# Changing a minibinder against a helix-turn-helix protein

The target is a helix-turn-helix domain-containing protein from the Patescibacteria group.

Target sequence: MKRLKNTHLDNKAIQKFGHTIASQGYTQVPNLLLEYQKELKISNSELRLLLHILQHRWDNNPGKTHPALKKLIKFSGMSSATIHRAKDKLIEKGYLKTLKMLRNPYRTHSYDITGLLTALRVEFHRTMQKKLESGAISKKEYEGYLEDTKLEIEYEKSKSEFDVFQNESQGSSEMKHY

Starting binder: MTEKELQIKYLKESLISDQVQVRGNKELLGFAKEAGAAEKIQEFIAQLEKNIKELQQEIKDIKAELAQ

Folding the sequences together gives this model.
């Protein structure tokens, strides 16, 4: 679902947090990340790092956001060693990968969380299967969730093929995300 | 760390990410087969597996360059 910026969202944030806090912005965090932290074996240090990454991600262009890990040290009080261990563990789990930046000099990195999103989707359907078995949801609801995921995967595949075609046609091989 | 060594590091990160996605989508495929919705997930898995093979070959090629 695409995000929509409008005056209503700004007013609702002011109602929740007041103008001073809301004027500095807020971070959208998927509820499933918070709900499935245990199942995905995400430590609290890893979660704090993910929140920092999400704070700087505002569209489907992860290569254009560059969350500085030095700012995470400043804001959270976590040591550099703790942050880098958290990063390495998220990479080892496949939830995070570093995107190469072509901008020079490179002082910060962009990150891709597609593996995390995949893991959350899997855990969601595993949870829905358990709910079907217990009777908490109907078979129609369960199958609807799977159909929605199938359509989402079809859209993502179609978008990826279009992006590759556009890059090849425009000679944009200079920019490659790893 | 050299530029080639950094490239291998980032390719390995991409490789791990794609492998996790393959394993996750195979689990989704299991759920989807129960619901009769498997075919597009199978196609997506095949694409990810192709990507993995390409990443493995690229890492192999860079390692061969470093050994020269």
């Amino acid at each position: 679902m695409k995000r929509l910026k409008n005056t209503h969202l700004d007013n609702k944030a002011i109602q929740k947090f007041g103008h001073t806090i809301a004027s500095q912005g807020y971070t959208q965090v998927p509820n499933l990340l918070l709900e499935y932290q245990k199942e995905l074996k995400i430590s609290n240090s890893e979660l704090r790092l993910l929140l920092h990454i999400l704070q700087h991600r505002w569209d489907n262009n992860p290569g254009k956001t560059h969350p500085a890990l030095k700012k995470l040290i400043k804001f959270s009080g976590m040591s550099s060693a703790t942050i880098h261990r958290a990063k390495d563990k998220l990479i080892e789990k496949g939830y995070l990968k570093t995107l190469k930046m072509l901008r020079n000099p490179y002082r910060t990195h962009s990150y891709d969380i597609t593996g995390l999103l995949t893991a959350l989707r899997v855990e969601f359907h595993r949870t829905m299967q358990k709910k079907l078995e217990s009777g908490a949801i109907s078979k129609k609801e369960y199958e609807g969730y799977l159909e929605d995921t199938k359509l989402e995967i079809e859209y993502e595949k179609s978008k990826s093929e279009f992006d590759v075609f556009q890059n090849e046609s425009q000679g944009s091989s200079e920019m490659k995300h790893y | 760390m050299t530029e080639k060594e950094l490239q291998i590091k980032y390719l390995k990160e991409s490789l791990i990410s794609d492998q996790v996605q393959v394993r996750g989508n195979k689990e989704l495929l299991g759920f989807a087969k129960e619901a009769g919705a498997a075919e597009k997930i199978q196609e997506f898995i095949a694409q990810l597996e192709k990507n993995i093979k390409e990443l493995q070959q690229e890492i192999k090629d860079i390692k061969a360059e470093l050994a020269q």

All structures and binding outcomes here are computational predictions, and none was measured in an experiment.

## E13L + E39I + F44L

Modelling placed E13L + E39I + F44L far below the starting design, with no reliable binding pose. Glu13, in the binder's first helix, had hydrogen-bonded to the target's Thr98, which leucine's side chain cannot do. In the second helix, Phe44 had rested on target Ile153, while Glu39 had no steady partner.

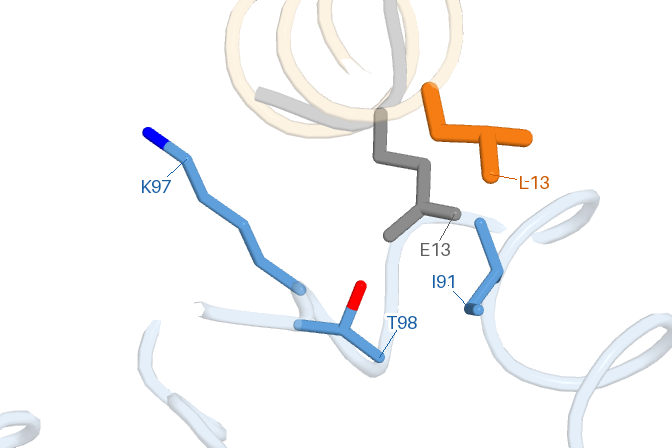
E13L beside target Ile91, Lys97 and Thr98, with the old side chain gray, the new one orange and target residues blue. The close-ups each come from a single predicted structure, whose polar contacts are dashed; only those that persist from model to model count as bonds in the text.

## S14D + Q21H + E34K

This candidate looked like a wash in the prediction. Along the first helix, Asp14 formed salt bridges with target Lys97 and Lys100, and His21 hydrogen-bonded to target Thr114 and Thr118. Lys34, however, lost the glutamate's hydrogen bond to target Gln129, so gains and losses may have cancelled.

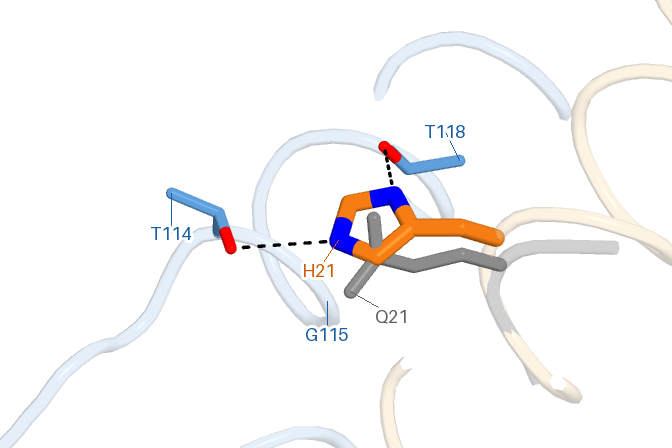
Q21H with target Thr114, Gly115 and Thr118.

## Y10T + E27D + E43D

Predicted binding deteriorated after Y10T + E27D + E43D, and the pose became uncertain. Binder Tyr10 had lain against target Thr98 and hydrogen-bonded to His109, Glu27 had paired with target Arg126, and Glu43 had only grazed target Lys157. Each replacement was shorter and may have lacked the necessary reach.

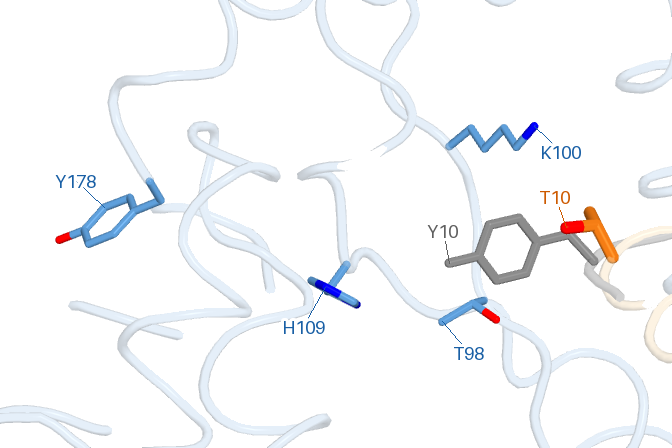
Y10T with target Thr98, Lys100, His109 and Tyr178.

## Q21F + L28N + E34Y

The model ranked Q21F + L28N + E34Y far below the running best and found no dependable pose. Binder Leu28 had nestled against target Arg121, Val122 and His125, a job for which polar asparagine is probably ill suited. The bulky rings at 21 and 34, replacing flexible polar side chains, could also have contributed.

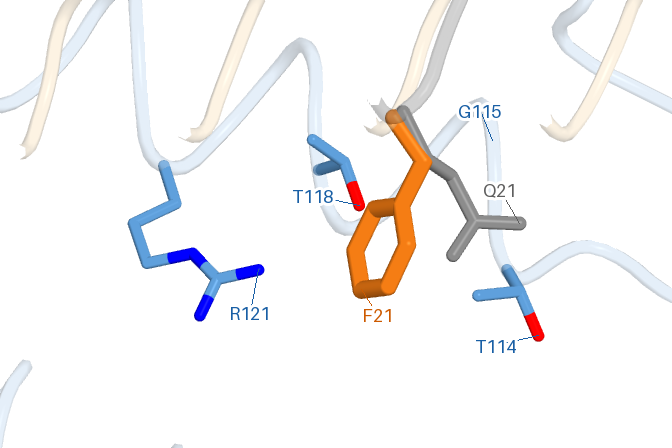
Q21F with target Thr114, Gly115, Thr118 and Arg121.

## E13M + S17D

E13M + S17D looked like a step backward in the model, which could not place it with confidence. Methionine could not reproduce the hydrogen bonds from binder Glu13 to target Thr98. Asp17 also introduced a charge where serine had just brushed target Gly94, Lys97 and Gly115.

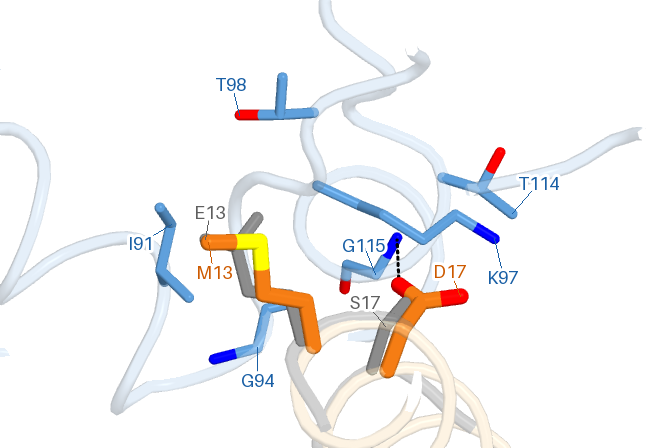
E13M + S17D with target Ile91, Gly94, Lys97, Thr98, Thr114 and Gly115.

## S17Q + V20E

Computed binding remained comparable after S17Q + V20E. The longer Gln17 reached target Lys97, Thr114 and Gly115 and hydrogen-bonded to the backbone of Asp112, while Glu20 sat on target Gly94 as valine had. Binder Tyr10 lost its bond to target His109, and the starting design remained the running best.

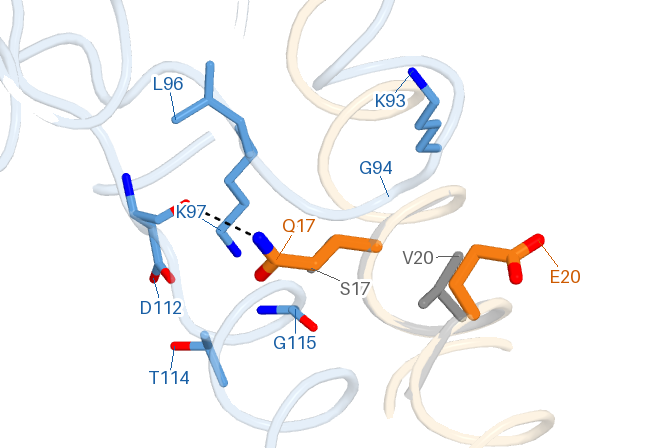
S17Q + V20E with target Lys93, Gly94, Lys97, Asp112, Thr114 and Gly115.

## E27H + L28R

The prediction put E27H + L28R far beneath the running best, without a trustworthy pose. Histidine removed the negative charge that had paired with target Arg126, and arginine put a positive one where leucine had lain beside target Arg121. This basic stretch of target helix plausibly disfavored both.

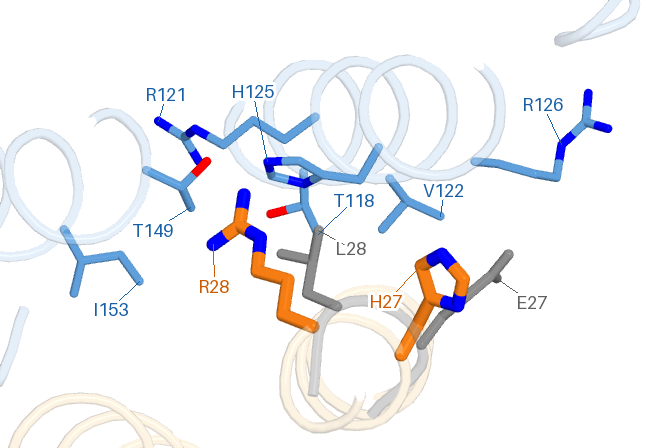
E27H + L28R with target Arg121, Val122, His125 and Arg126.

## Y10V + E34Q

As modelled, Y10V + E34Q was a setback and had no clear pose. Valine lacked both the ring and the hydroxyl of binder Tyr10, which had met target Thr98 and His109. Glutamine could in principle still bond to target Gln129, making position 10 the likelier cause.

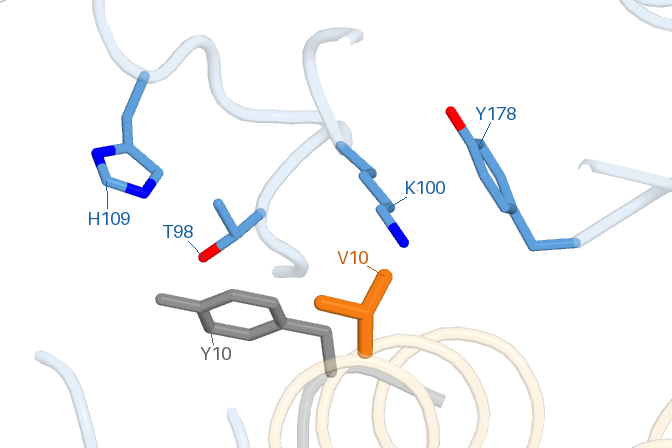
Y10V with target Thr98, Lys100, His109 and Tyr178.

## Q7E + V20M + A38S

Predicted binding improved with Q7E + V20M + A38S, which became the running best. Met20 extended valine's contact with target Gly94 to Gly115, and binder Ser17 gained a hydrogen bond to the Gly94 backbone. Glycines leave backbone exposed, which a long, flexible side chain may cover well. Glu7 still touched target Tyr178 but lost glutamine's hydrogen bond, and Ser38, in the binder's loop, made no lasting contact.

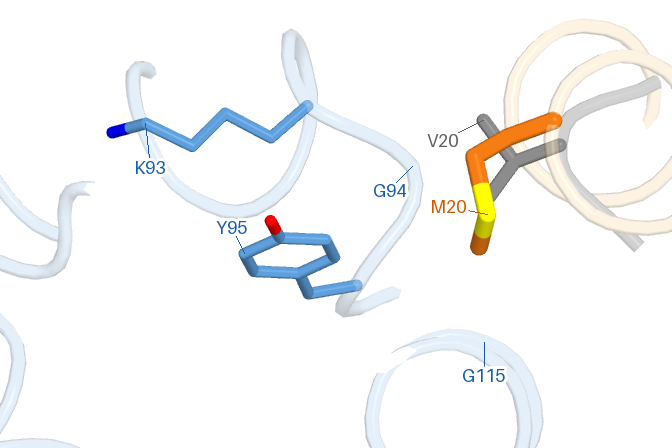
V20M with target Lys93, Gly94, Tyr95 and Gly115.

## E27A + F31E + K40D

Modelling ranked E27A + F31E + K40D far below the running best, with the pose unresolved. Alanine could not pair with target Arg126, and Glu31 put a charge where a ring had sat among target His125, Arg126, Gln129 and Leu146. Asp40 reversed a charge near the target's Lys150 and Glu154. Any of these could have been costly.

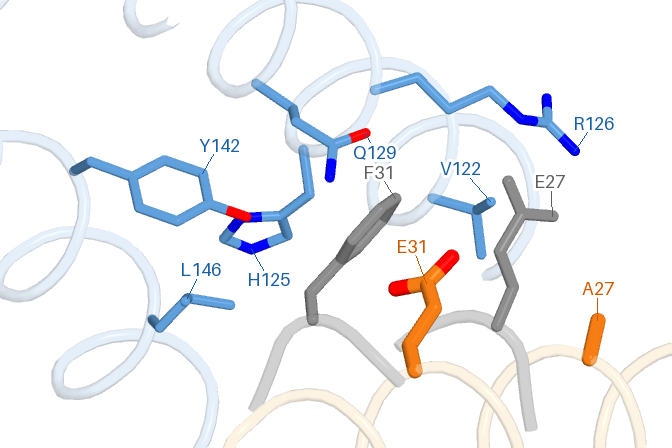
F31E + E27A laid onto the earlier design's pose, with target Val122, His125, Arg126, Gln129, Tyr142 and Leu146.

## D18R + G24Q

D18R + G24Q looked like an improvement in the prediction and was carried forward. Where binder Gly24 had hardly reached target Val122, glutamine pressed against Thr118 and Val122 and hydrogen-bonded to the Gly115 backbone. Replacing glycine may also have steadied the first helix. Arg18 came near the like-charged target Lys97, hardly an obvious benefit, and the whole pose shifted, so the cause was uncertain.

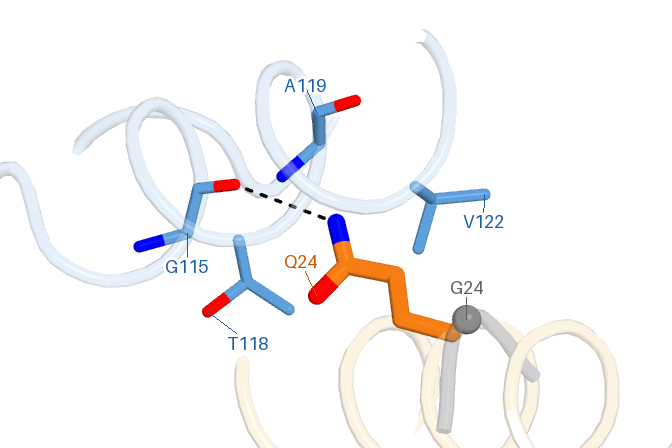
G24Q with target Gly115, Thr118, Ala119 and Val122.

## Q21H + Q47M

Computed binding improved after Q21H + Q47M, giving a new running best. Binder Gln21 had by then lost steady contact, whereas histidine reached target Thr114 and Tyr178. In the second helix, Met47 kept glutamine's contact with target Ile153 and added Lys150. Methionine probably suited the nonpolar surface of that isoleucine and the lysine's stem, though neither change was tested alone.

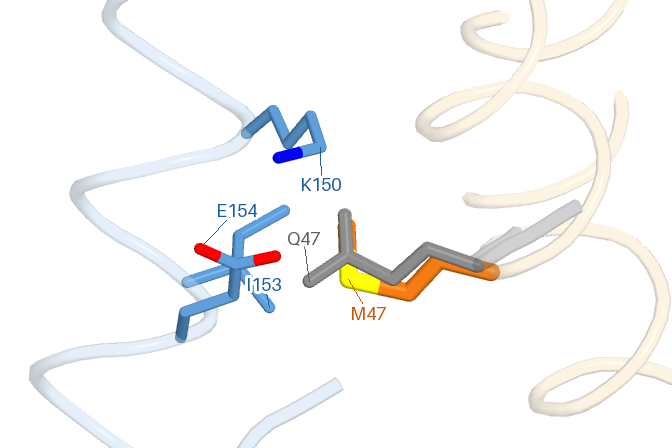
Q47M with target Lys150, Ile153 and Glu154.

## N51F + E58M

The model placed N51F + E58M below the running best. Phe51 lay against target Ile153 and Lys157 but gave up asparagine's hydrogen bond to Lys157. Further along the second helix, Met58 lost glutamate's salt bridge to target Lys176 and hydrogen bond to Tyr178. The added packing apparently did not repay these polar losses.

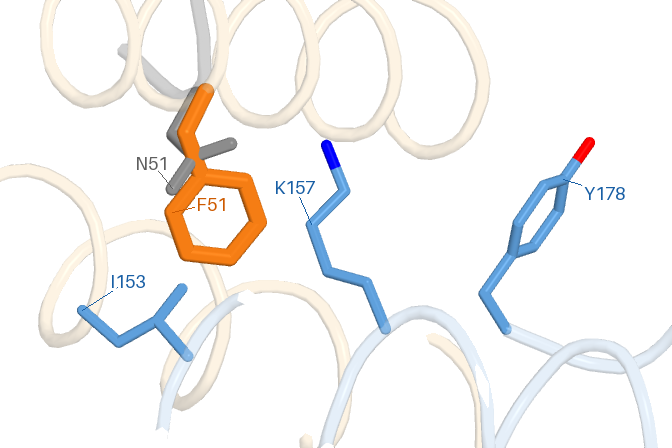
N51F with target Ile153, Lys157 and Tyr178.

## E34K + N51D

E34K + N51D looked like an even trade in the model and was not kept. Lys34 removed a like-charge pairing with target Glu133 but again gave up the bond to Gln129. Asp51 turned a hydrogen bond with target Lys157 into a salt bridge, perhaps worth little because exposed charges are already well solvated.

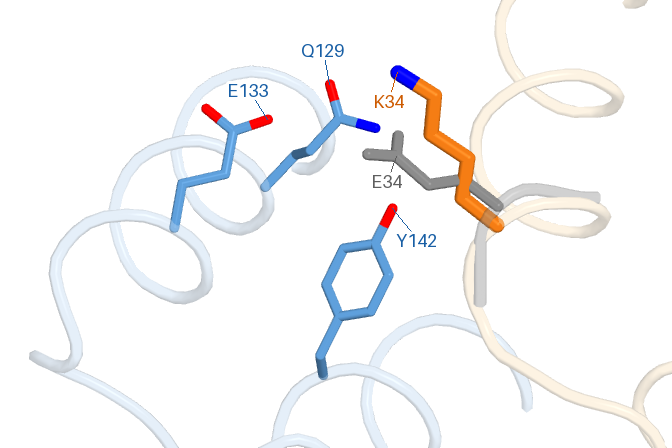
E34K with target Gln129, Glu133 and Tyr142.

## E13S + F44I

Predicted binding deteriorated sharply after E13S + F44I. Ser13 was too short to keep glutamate's hydrogen bonds to target Thr98. Ile44 touched target Glu147, Thr149 and Lys150 but no longer reached Leu146 or Ile153, as the ring had. The same two positions had changed in the first candidate, suggesting that at least one was important.

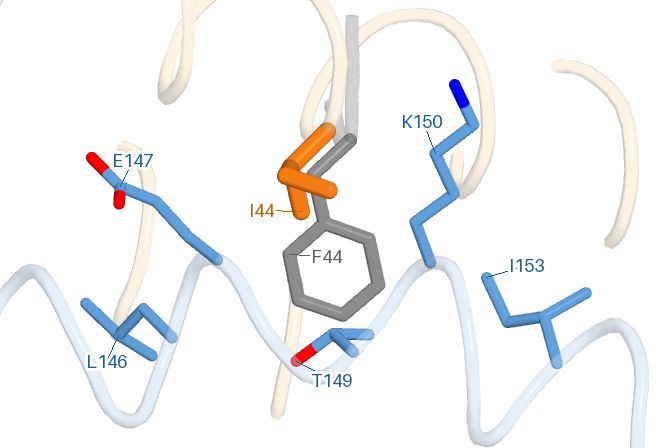
F44I with target Leu146, Glu147, Thr149, Lys150 and Ile153.

## Q24A + K40S

Modelling put Q24A + K40S above the running best, and it took over that role. Ser40 kept lysine's contact with target Glu147 and hydrogen-bonded to Lys150, possibly also easing repulsion. Ala24 gave up glutamine's backbone bond and only skimmed target Thr118 and Val122, but binder His21 now bonded to Thr118. Glutamine's contacts were thus dispensable, and its earlier value may have lain in replacing glycine.

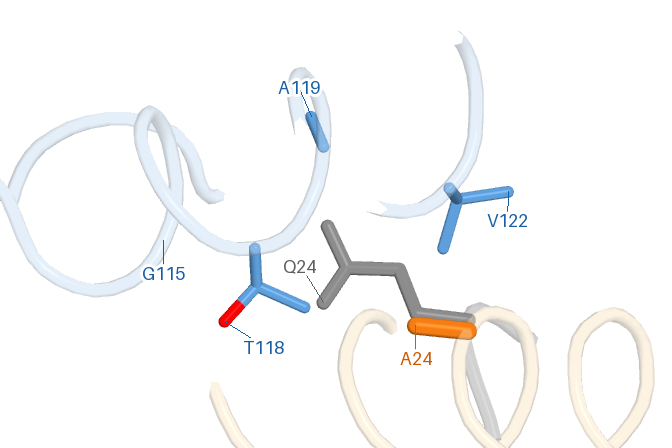
Q24A with target Gly115, Thr118, Ala119 and Val122.

## S14D + M20L

In the prediction, S14D + M20L made little difference, and the running best stood. Asp14 again formed a salt bridge with target Lys97, and Leu20 added target Tyr95 and Thr118 to methionine's contacts. Binder His21 lost its hydrogen bond to Thr118, which may have offset those additions.

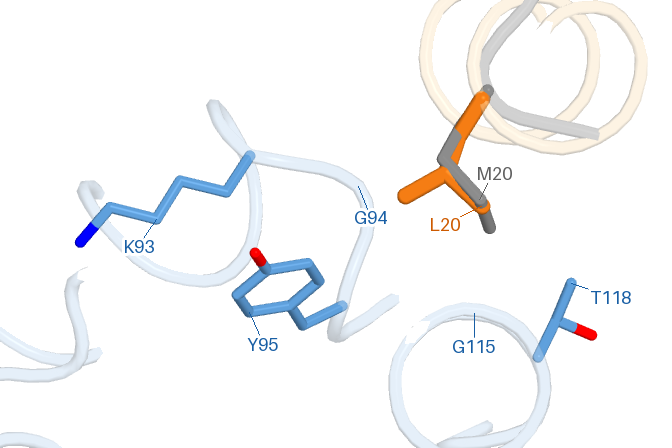
M20L with target Lys93, Gly94, Tyr95, Gly115 and Thr118.

## E7R + E13K + E27Q

Computed binding fell steeply after E7R + E13K + E27Q. Arg7 lost the salt bridge that glutamate had by then formed with target Lys100. Lys13 still touched target Ile91 but no longer bonded to Thr98, and Gln27 stayed on target Val122 without pairing with Arg126. Packing alone apparently could not replace these acidic groups.

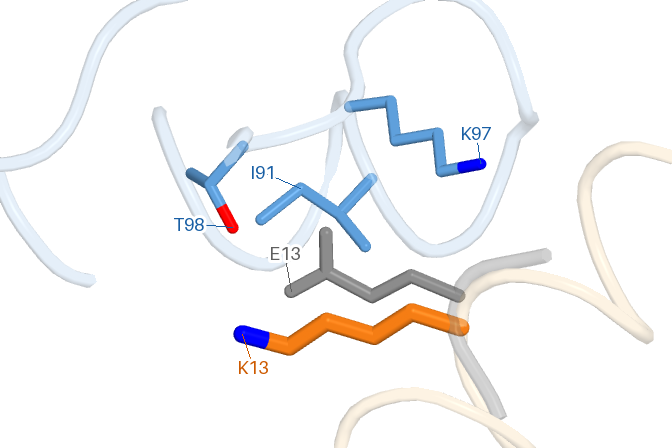
E13K with target Ile91, Lys97 and Thr98.

## The final design

The overall best was the candidate made by Q24A + K40S. Relative to the start, it carried Q7E + D18R + V20M + Q21H + G24A + A38S + K40S + Q47M. It was predicted to bind far better, with a confidently modelled interface.

Final binder: MTEKELEIKYLKESLISRQMHVRANKELLGFAKEAGASESIQEFIAMLEKNIKELQQEIKDIKAELAQ

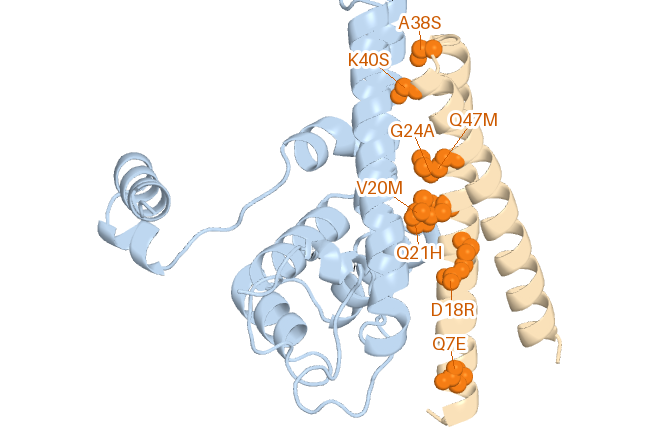
The final complex, with the target pale blue, the binder pale orange and side chains that differ from the start as orange spheres.

## What the predictions favor

Because changes always came in groups, these preferences are inferences. On the binder's first helix, the predictions favored Glu13 for hydrogen bonds to target Thr98 and Glu27 for a salt bridge to target Arg126. Every candidate replacing either fared worse. Glu7 supplied another acid, opposite target Lys100.

Large ring or hydrophobic side chains carried much of the packing: binder Tyr10 on target Thr98 and Lys100, Leu28 on Val122 and His125, Phe31 among His125, Arg126 and Gln129, and Phe44 on Leu146, Lys150 and Ile153.

Around that core, the predictions favored methionine or leucine at binder position 20 over target Gly94 and Gly115, histidine at 21 beside Thr118, and alanine rather than glycine at 24. On the second helix, they favored serine at 40 and methionine at 47 near target Lys150, with asparagine or aspartate at 51 facing Lys157.

The changes to avoid were shrinking the aromatic residues, putting polar or charged groups at 28 or 31, and stripping acids that face the target's basic residues. Extra salt bridges from 14 or 51 came with no net predicted gain.